# Substitutions in a nanobody designed against a putative pre-16S rRNA nuclease

The surface covered by the binder comprised a stretch of β-strand, neighbouring helices and nearby loops on a putative pre-16S rRNA nuclease from the Terrabacteria group. The binder was a nanobody (VHH) of 124 residues. All structures and outcomes came from a computational model, with no laboratory measurement.

Target sequence: MPYYAALGLDVGRRRIGVAGCDRLGITVQGLTTIVRRDFASDVAAISAIAKERQVELLVIGLPYSMDGSLGSQAKQTQRFATRLSKALQLPITYVDERLTSFEAEEMIKAEGRSPSRDKGAIDRKAAALILQQWLDEQREPRRFGSTQH

Starting nanobody sequence: QVQLVESGGGLVQPGGSLRLSCAASGFDSRILVPGWFRQDPGKEREFVAALDLLEDSTAYADSVKGRFTISRDNAKNTLYLQMNNPKPEDTAVYYCARSEIWALEYKASYMNYWGQGTQVTVSS

Backbone model:
């Protein structure tokens, strides 16, 4: 799988965390947190970032249930992501986000900051971890060792 | 580890029928778009048909609409392409493929996994 210039998105009810990487896949950078208002406003904000960075792929965090099934939150995220993909004409892919939000909180605590006082930082970190997990999966043996194009 | 193996190719007469199968030997719950592509020698792989597992729908290239039908059997982890009324222009190597990427376009570059291909020849 080739690397893409991509955005990682942590889609919450009230906020969307945004992170980015270039085609080299070397650096993942937390970019911003979008305060959600309505679909058109959300799309416009993401579109501006995607155009500025020449993004080729959206990487969406998806909160699978513990048994691997899709709950209502995950289905809502998929519906939003599908609408977003159609509006921006960009492909989407998913990463299991259940652990990335927890990991983001732990990283912020390790830096000596309170997660409850900086929810935007949590969202940006979670988006960065989502994108980093996707990049790590591009390097896993199952993608390079057993399947050919 | 996912491996895809196509079968069912061969020689078919115009107006006949043929069914291709693609057995998968592993699981990847992240697959969003299983599908079929085909390739003439010296050309790029072209889209034939796909299942959209997110929107629970099917898609077909214009050249095969109404003649080919994609389906799957989840219990057997097998994808099918039913080729009815094939034409000489349908002669190609047919590949099954699976993608973790969802998009409005069906590009070969989006596919994460490929089979080795099966030859279909429609006699002229």

Residues were numbered sequentially along each chain rather than by an antibody scheme, and CDR1 to CDR3 denote the nanobody's binding loops. Each trial changed the working design, meaning the best nanobody up to that point, and was compared with it.

## Trial 1: I101Y and Y113F

Both changes lay in CDR3, where Ile101 rested against target Met1, Leu57 and Pro91, and Tyr113 grazed target Arg142. The predicted consequence was weakened binding, and the starting design was retained. The variant could not be placed reliably on the target. Tyrosine may have been too bulky for the hydrophobic site of Ile101, although the two changes were not separated.

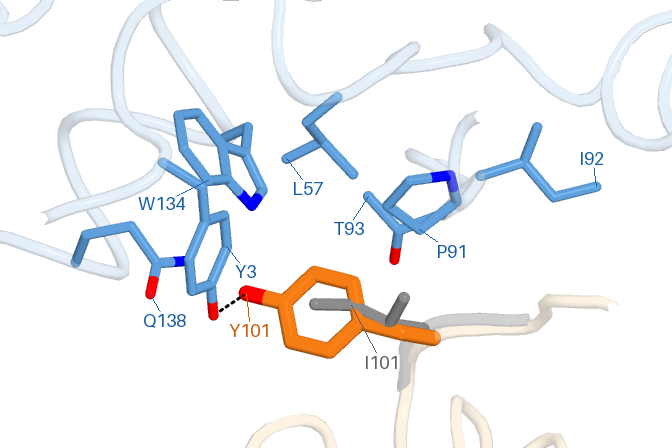
The I101Y site (old side chain gray, new one orange), with target residues in blue, including Leu57, Pro91 and Trp134. Only one of the repeated predictions is pictured each time, with dashes for its possible hydrogen bonds; some don't hold up in repeat predictions, and the text doesn't count them.

## Trial 2: Y110M

Tyr110 in CDR3, which lay against target Pro91, became methionine. By the model's reckoning, the variant was a weaker binder than the working design, and it was set aside. No dependable binding geometry emerged. Aromatic rings stack well on proline, and a flexible methionine was probably a poor substitute for that flat face.

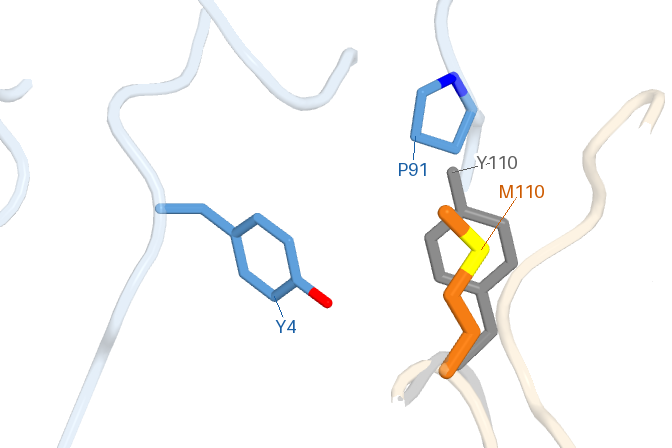
The Y110M site with target Tyr4 and Pro91.

## Trial 3: A103W and S109L

Two small CDR3 residues were enlarged: Ala103, which contacted target Pro91, and Ser109, which brushed target Met1 and Tyr4. Per the model, the pair sharply lowered affinity, and neither change was kept. The variant's position on the target was uncertain. Crowding near Pro91 by the tryptophan was a plausible cause, but the new leucine could also have contributed.

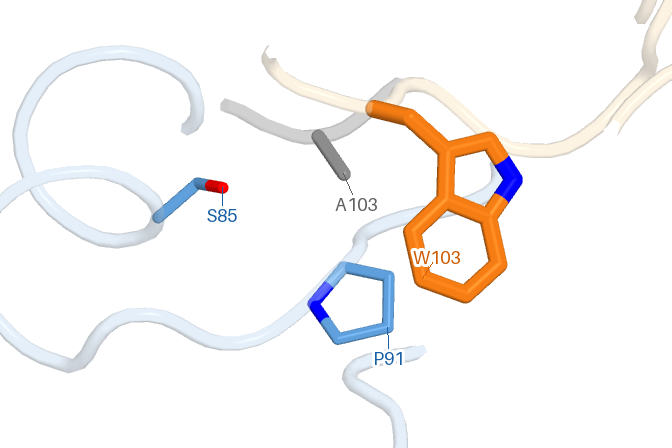
The A103W site with target Ser85 and Pro91.

## Trial 4: A103H and Y113L

Histidine replaced Ala103 beside target Pro91, and leucine replaced Tyr113, which only just reached target Arg142. In short, predicted binding was much worse, and the variant was discarded. The model gave no trustworthy arrangement of the complex. Histidine, like tryptophan, may have needed more room than position 103 offered, though a second change again clouded the interpretation.

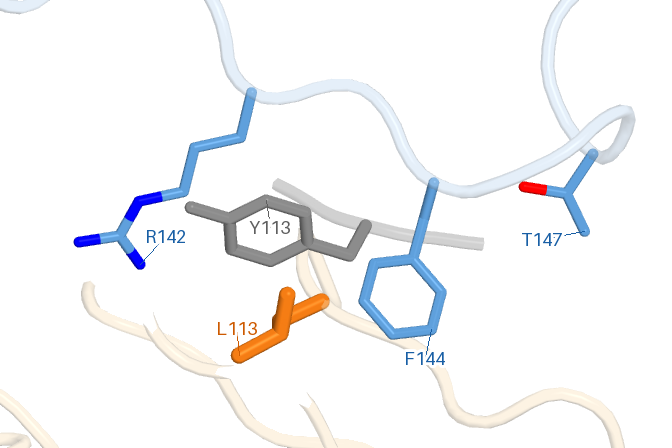
The Y113L site with target Arg142, Phe144 and Thr147.

## Trial 5: R30D and I101V

This trial reversed the charge of Arg30 in CDR1 and shortened Ile101. Arg30 had formed a salt bridge with target Glu137 while lying near the like charges of target Arg142 and Arg143; Ile101 had contacted target Met1, Leu57 and Pro91. For this variant, predicted affinity fell steeply, so the starting design stood. New contacts could not be assigned reliably. Aspartate might have suited the target arginines, but repulsion from Glu137, reduced hydrophobic contact at position 101, or both may have outweighed that.

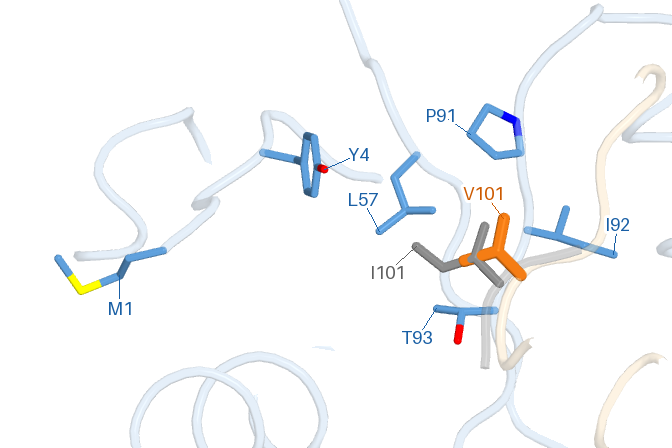
The I101V site with target residues including Met1, Leu57 and Pro91.

## Trial 6: P34L and L104S

Pro34 in CDR1, which had no consistent target contact, became leucine, and Leu104 in CDR3, which leaned on target Lys86, became serine. The computed consequence was strengthened binding, and both changes entered the working design.

Leu34 still lacked a stable contact, while Ser104 lightly touched target Lys86 and Gln89. The nanobody shifted, its Ile101 gaining contact with target Tyr4 and its Glu55 losing contact with target Thr82. Serine may have suited this polar edge, or removing proline may have let the backbone settle differently.

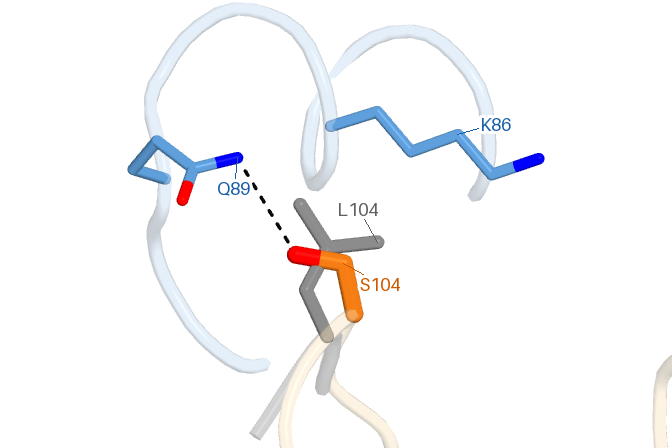
The L104S site with target Lys86 and Gln89.

## Trial 7: S29P and A103G

Proline replaced Ser29, a CDR1 residue without a lasting target contact, and glycine replaced Ala103 against target Pro91. The model reckoned this variant a stronger binder, and it became the working design. Pro29 skimmed target Tyr64, and Gly103 made only slight contact with target Ser85 and Pro91. These contacts did not explain the gain. Proline may have stiffened CDR1, or glycine may have eased the fit of CDR3.

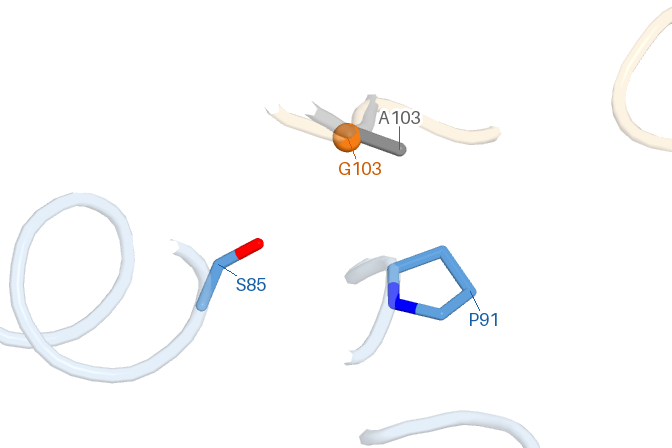
The A103G site with target Ser85 and Pro91.

## Trial 8: I101P and Y113F

Ile101, now seated on target Tyr4, Leu57 and Pro91, became proline, and Tyr113, marginally in contact with target Arg142, became phenylalanine. According to the model, these changes greatly lowered affinity, and they were dropped. No binding mode could be assigned with confidence. Proline would be expected to reach less far and to constrain the backbone just where nanobody residues 100 and 102 hydrogen-bonded to the target strand, making it the likelier cause.

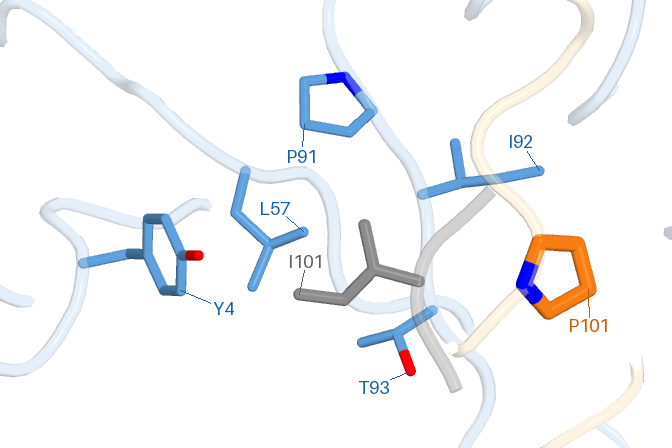
The I101P site, with the variant laid onto the earlier design's pose, beside target Tyr4, Leu57, Pro91, Ile92 and Thr93.

## Trial 9: I101V and Y113T

Valine replaced Ile101 at the patch formed by target Tyr4, Leu57 and Pro91, and threonine replaced Tyr113 near target Arg142. Summed up briefly, the prediction was far worse, and the working design was unchanged. Val101 only grazed target Leu57, Pro91, Ile92 and Thr93, while Thr113 had no persistent contact. The extra carbon of isoleucine appeared to help fill the patch, although losing Tyr113 could also have mattered.

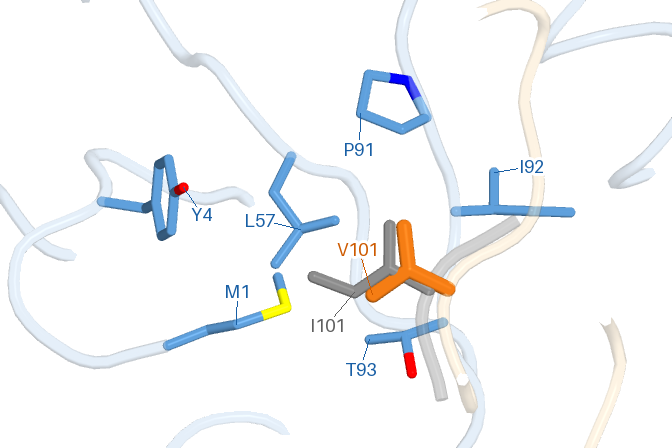
The I101V site with target residues including Tyr4, Leu57, Pro91 and Thr93.

## Trial 10: W102S and S104L

Trp102 in CDR3 became serine, and Ser104, then without a stable target contact, reverted to leucine. The tryptophan had nestled against target Thr82, Ser85, Lys86 and Ile92, with its backbone hydrogen-bonded to that of Ile92. Modelled affinity fell far below that of the working design, and the variant was rejected. Its placement was unresolved. Loss of the broad indole ring between target helix and strand was the probable cause, possibly compounded by the reversion.

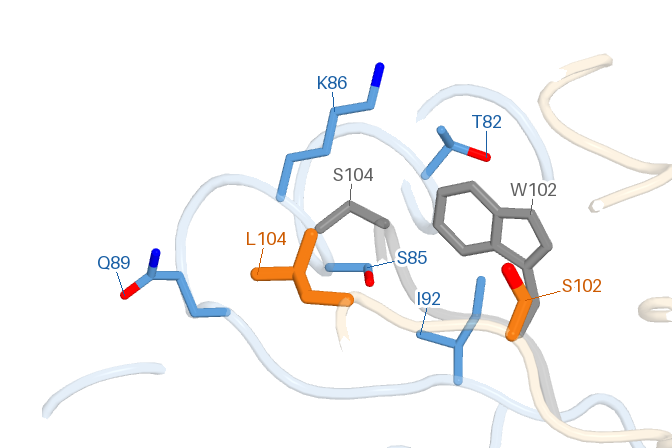
The W102S and S104L sites with target Thr82, Ser85, Lys86, Gln89 and Ile92.

## Trial 11: E100S and E105D

Two CDR3 glutamates were changed. Glu100 had made a backbone hydrogen bond to target Thr93 and a salt bridge with target Arg142, whereas Glu105 had no regular partner on the target. The predicted result was stronger binding, and both changes were carried forward.

Ser100 kept the hydrogen bond without the salt bridge, Asp105 remained unengaged, and nanobody Leu54 gained contact with target Tyr94. The salt bridge thus seemed dispensable, perhaps because it barely repaid the cost of desolvating its charges. Neither change could be credited alone.

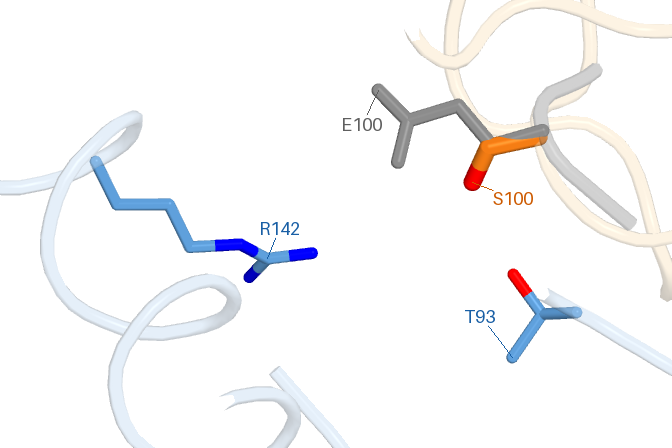
The E100S site with target Thr93 and Arg142.

## Trial 12: L54G and S100T

Leu54 in CDR2, which rested on target Tyr94, became glycine, and Ser100, hydrogen-bonded to target Thr93, became threonine. By the model's estimate, the variant bound about as well as the working design, which was retained.

Thr100 preserved the backbone bond, but Gly54 made no lasting contact. Target Tyr4 lost its packing with nanobody Ile101 and a backbone hydrogen bond with nanobody Ser109. New contacts from nanobody Pro29 to target Phe144, and from nanobody Glu55 to target Thr82, may have offset these losses.

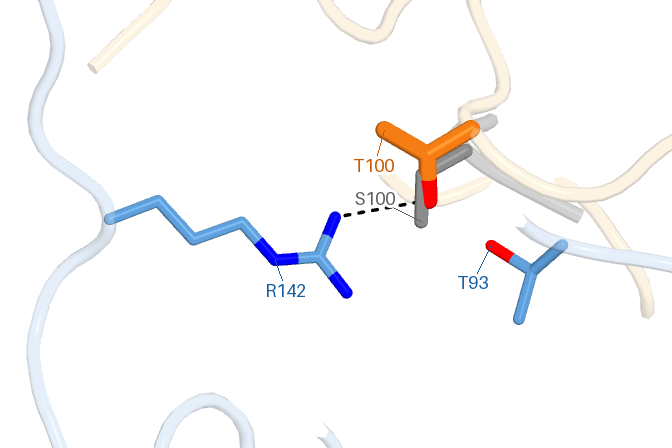
The S100T site with target Thr93 and Arg142.

## Trial 13: G103W

Tryptophan replaced Gly103, which had lightly touched target Ser85 and Pro91. Per the model, this single change lowered affinity substantially, and it was not adopted. Trp103 lay against target Gln89, Leu90 and Pro91, but nanobody Leu54 lost contact with target Tyr94, and nanobody Ser109 lost its bond to target Tyr4. Bulk here apparently gained local contact at the expense of the wider fit, consistent with the earlier tryptophan and histidine variants.

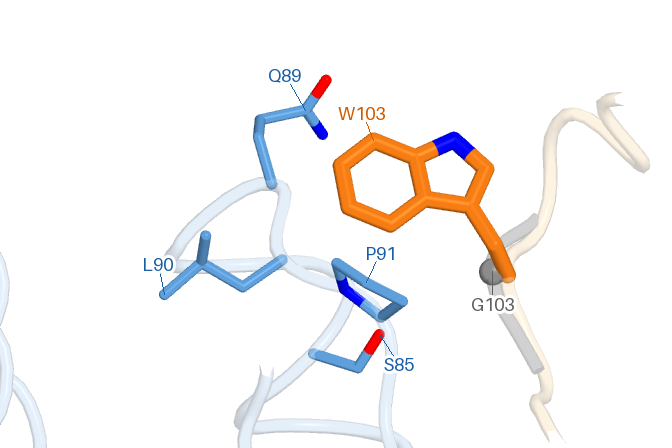
The G103W site with target Ser85, Gln89, Leu90 and Pro91.

## Trial 14: S104N and Y110L

Ser104, in slight contact with target Lys86, became asparagine, and Tyr110, set against target Pro91, became leucine. Put simply, computed binding was much worse, and neither change was kept. Asn104 found no steady partner, Leu110 contacted target Tyr4 instead of Pro91, and nanobody Leu54 lost its packing against target Tyr94. Together with Y110M, this suggested that aliphatic side chains replaced the aromatic ring poorly, although asparagine may have added to the loss.

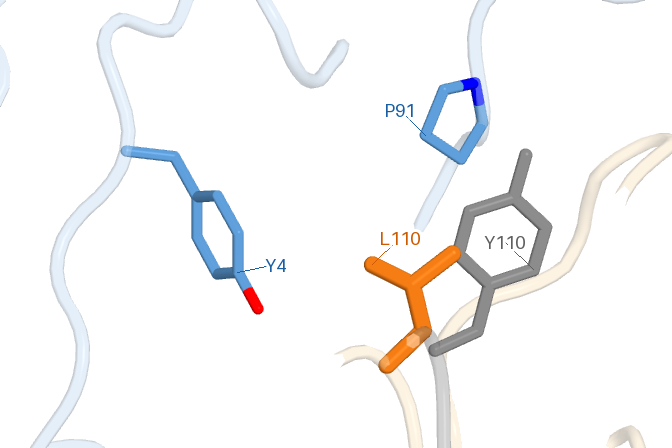
The Y110L site with target Tyr4 and Pro91.

## Trial 15: S100F and I101V

Phenylalanine replaced Ser100 beside target Thr93, and valine replaced Ile101 against target Tyr4, Leu57 and Pro91. Expected affinity fell sharply relative to the working design, and the variant was discarded.

Phe100 kept the backbone bond to Thr93, but Val101 again merely skimmed its site. The nanobody moved, bringing its Pro29 against target Tyr64 and Gly68 and its Arg30 against Tyr64. Meanwhile its Leu54, Ser109 and Tyr110 lost their respective interactions with target Tyr94, Tyr4 and Pro91. An underfilled site at position 101, added bulk at position 100, or both may have displaced it.

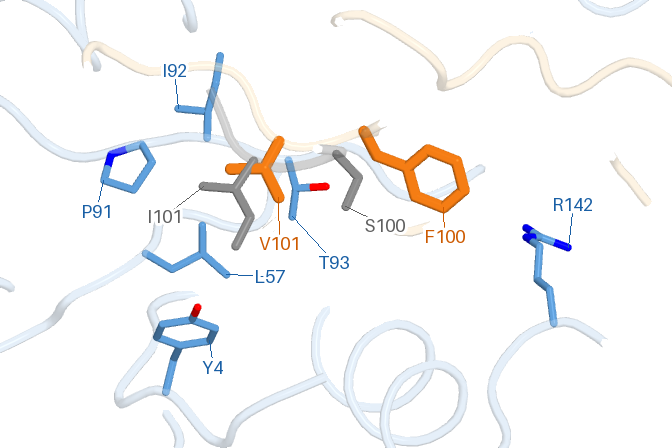
The I101V and S100F sites with target residues including Leu57, Pro91, Thr93 and Arg142.

## Trial 16: D52N

Asp52 in CDR2, which made no consistent target contact, became its neutral counterpart, asparagine. The modelled consequence was strengthened binding, and the change joined the working design.

Asn52 had no stable contact either, so the effect seemed indirect. The nanobody shifted, and its Glu55 exchanged a salt bridge with target Lys86 for a hydrogen bond to target Thr82, while its Ser109 lost the bond to target Tyr4. Removing a charge from the acidic CDR2 may have let that loop settle more favorably.

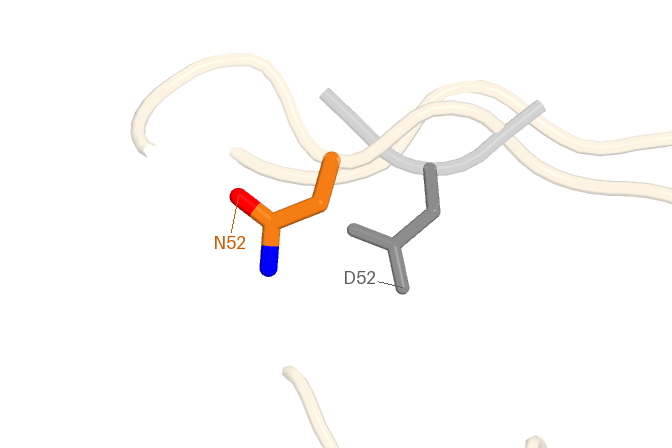
The D52N site, with no target residue near enough to be drawn.

## Trial 17: W102F

Phenylalanine replaced Trp102, which spanned target Thr82, Ser85, Lys86 and Ile92. By the model's reckoning, the variant was a far weaker binder, and tryptophan was retained. Phe102 preserved the packing and backbone bond with Ile92 but no longer packed against the three helix residues. The nanobody shifted, with its Glu55 coming to rest on target Thr82. As serine had also suggested, a smaller side chain seemed unable to bridge strand and helix, even an aromatic one.

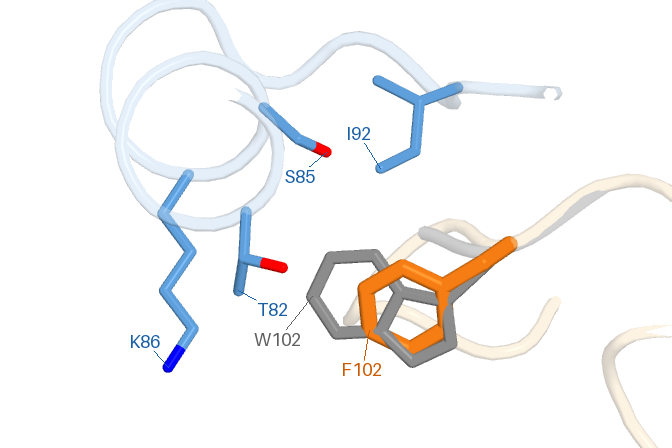
The W102F site with target Thr82, Ser85, Lys86 and Ile92.

## Final design: S29P, P34L, D52N, E100S, A103G, L104S and E105D

The best design was the one produced in trial 16. It was predicted to bind far better than the starting nanobody, and its interface was modelled with confidence.

Final nanobody sequence: QVQLVESGGGLVQPGGSLRLSCAASGFDPRILVLGWFRQDPGKEREFVAALNLLEDSTAYADSVKGRFTISRDNAKNTLYLQMNNPKPEDTAVYYCARSSIWGSDYKASYMNYWGQGTQVTVSS

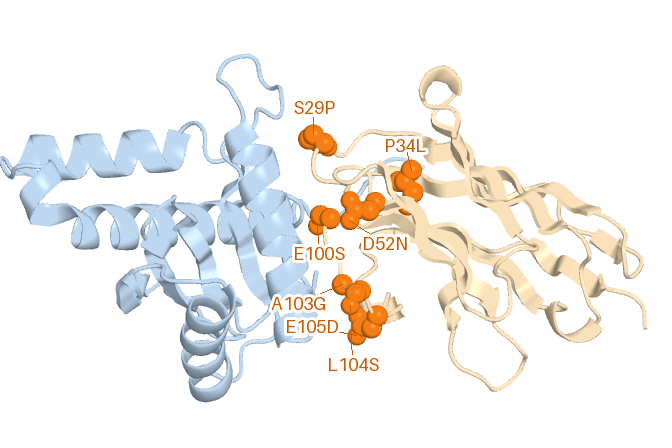
The whole final complex, with the target pale blue, the nanobody pale orange and side chains that differ from the start as orange spheres.

## What the predictions favored on this target

The predictions favored a CDR3 held to the target strand by backbone hydrogen bonds, from nanobody position 100 to target Thr93 and from position 102 to target Ile92. Three nanobody side chains appeared to carry the interface: Trp102 bridged strand and helix, Ile101 filled the patch of target Tyr4, Leu57 and Pro91, and Tyr110 covered Pro91. Single changes supported tryptophan at 102 and tyrosine at 110. Every replacement of Ile101 fared worse, but each came with a second change.

Around these anchors, the favored designs had small residues, with serine at 100 and 104 and glycine at 103, all introduced in paired changes. Neutral asparagine was preferred to aspartate at 52. The final interface also included a salt bridge from nanobody Arg30 to target Glu137, a hydrogen bond from nanobody Glu55 to target Thr82, and nanobody Leu32 and Leu54 against target Tyr94, with Leu54 also reaching target Leu70 and Gln78. None of these four was tested alone, and one variant lost Leu54 at no net predicted cost.

The predictions argued against shrinking Trp102, replacing Ile101, giving up the ring at 110 or placing a bulky residue at 103.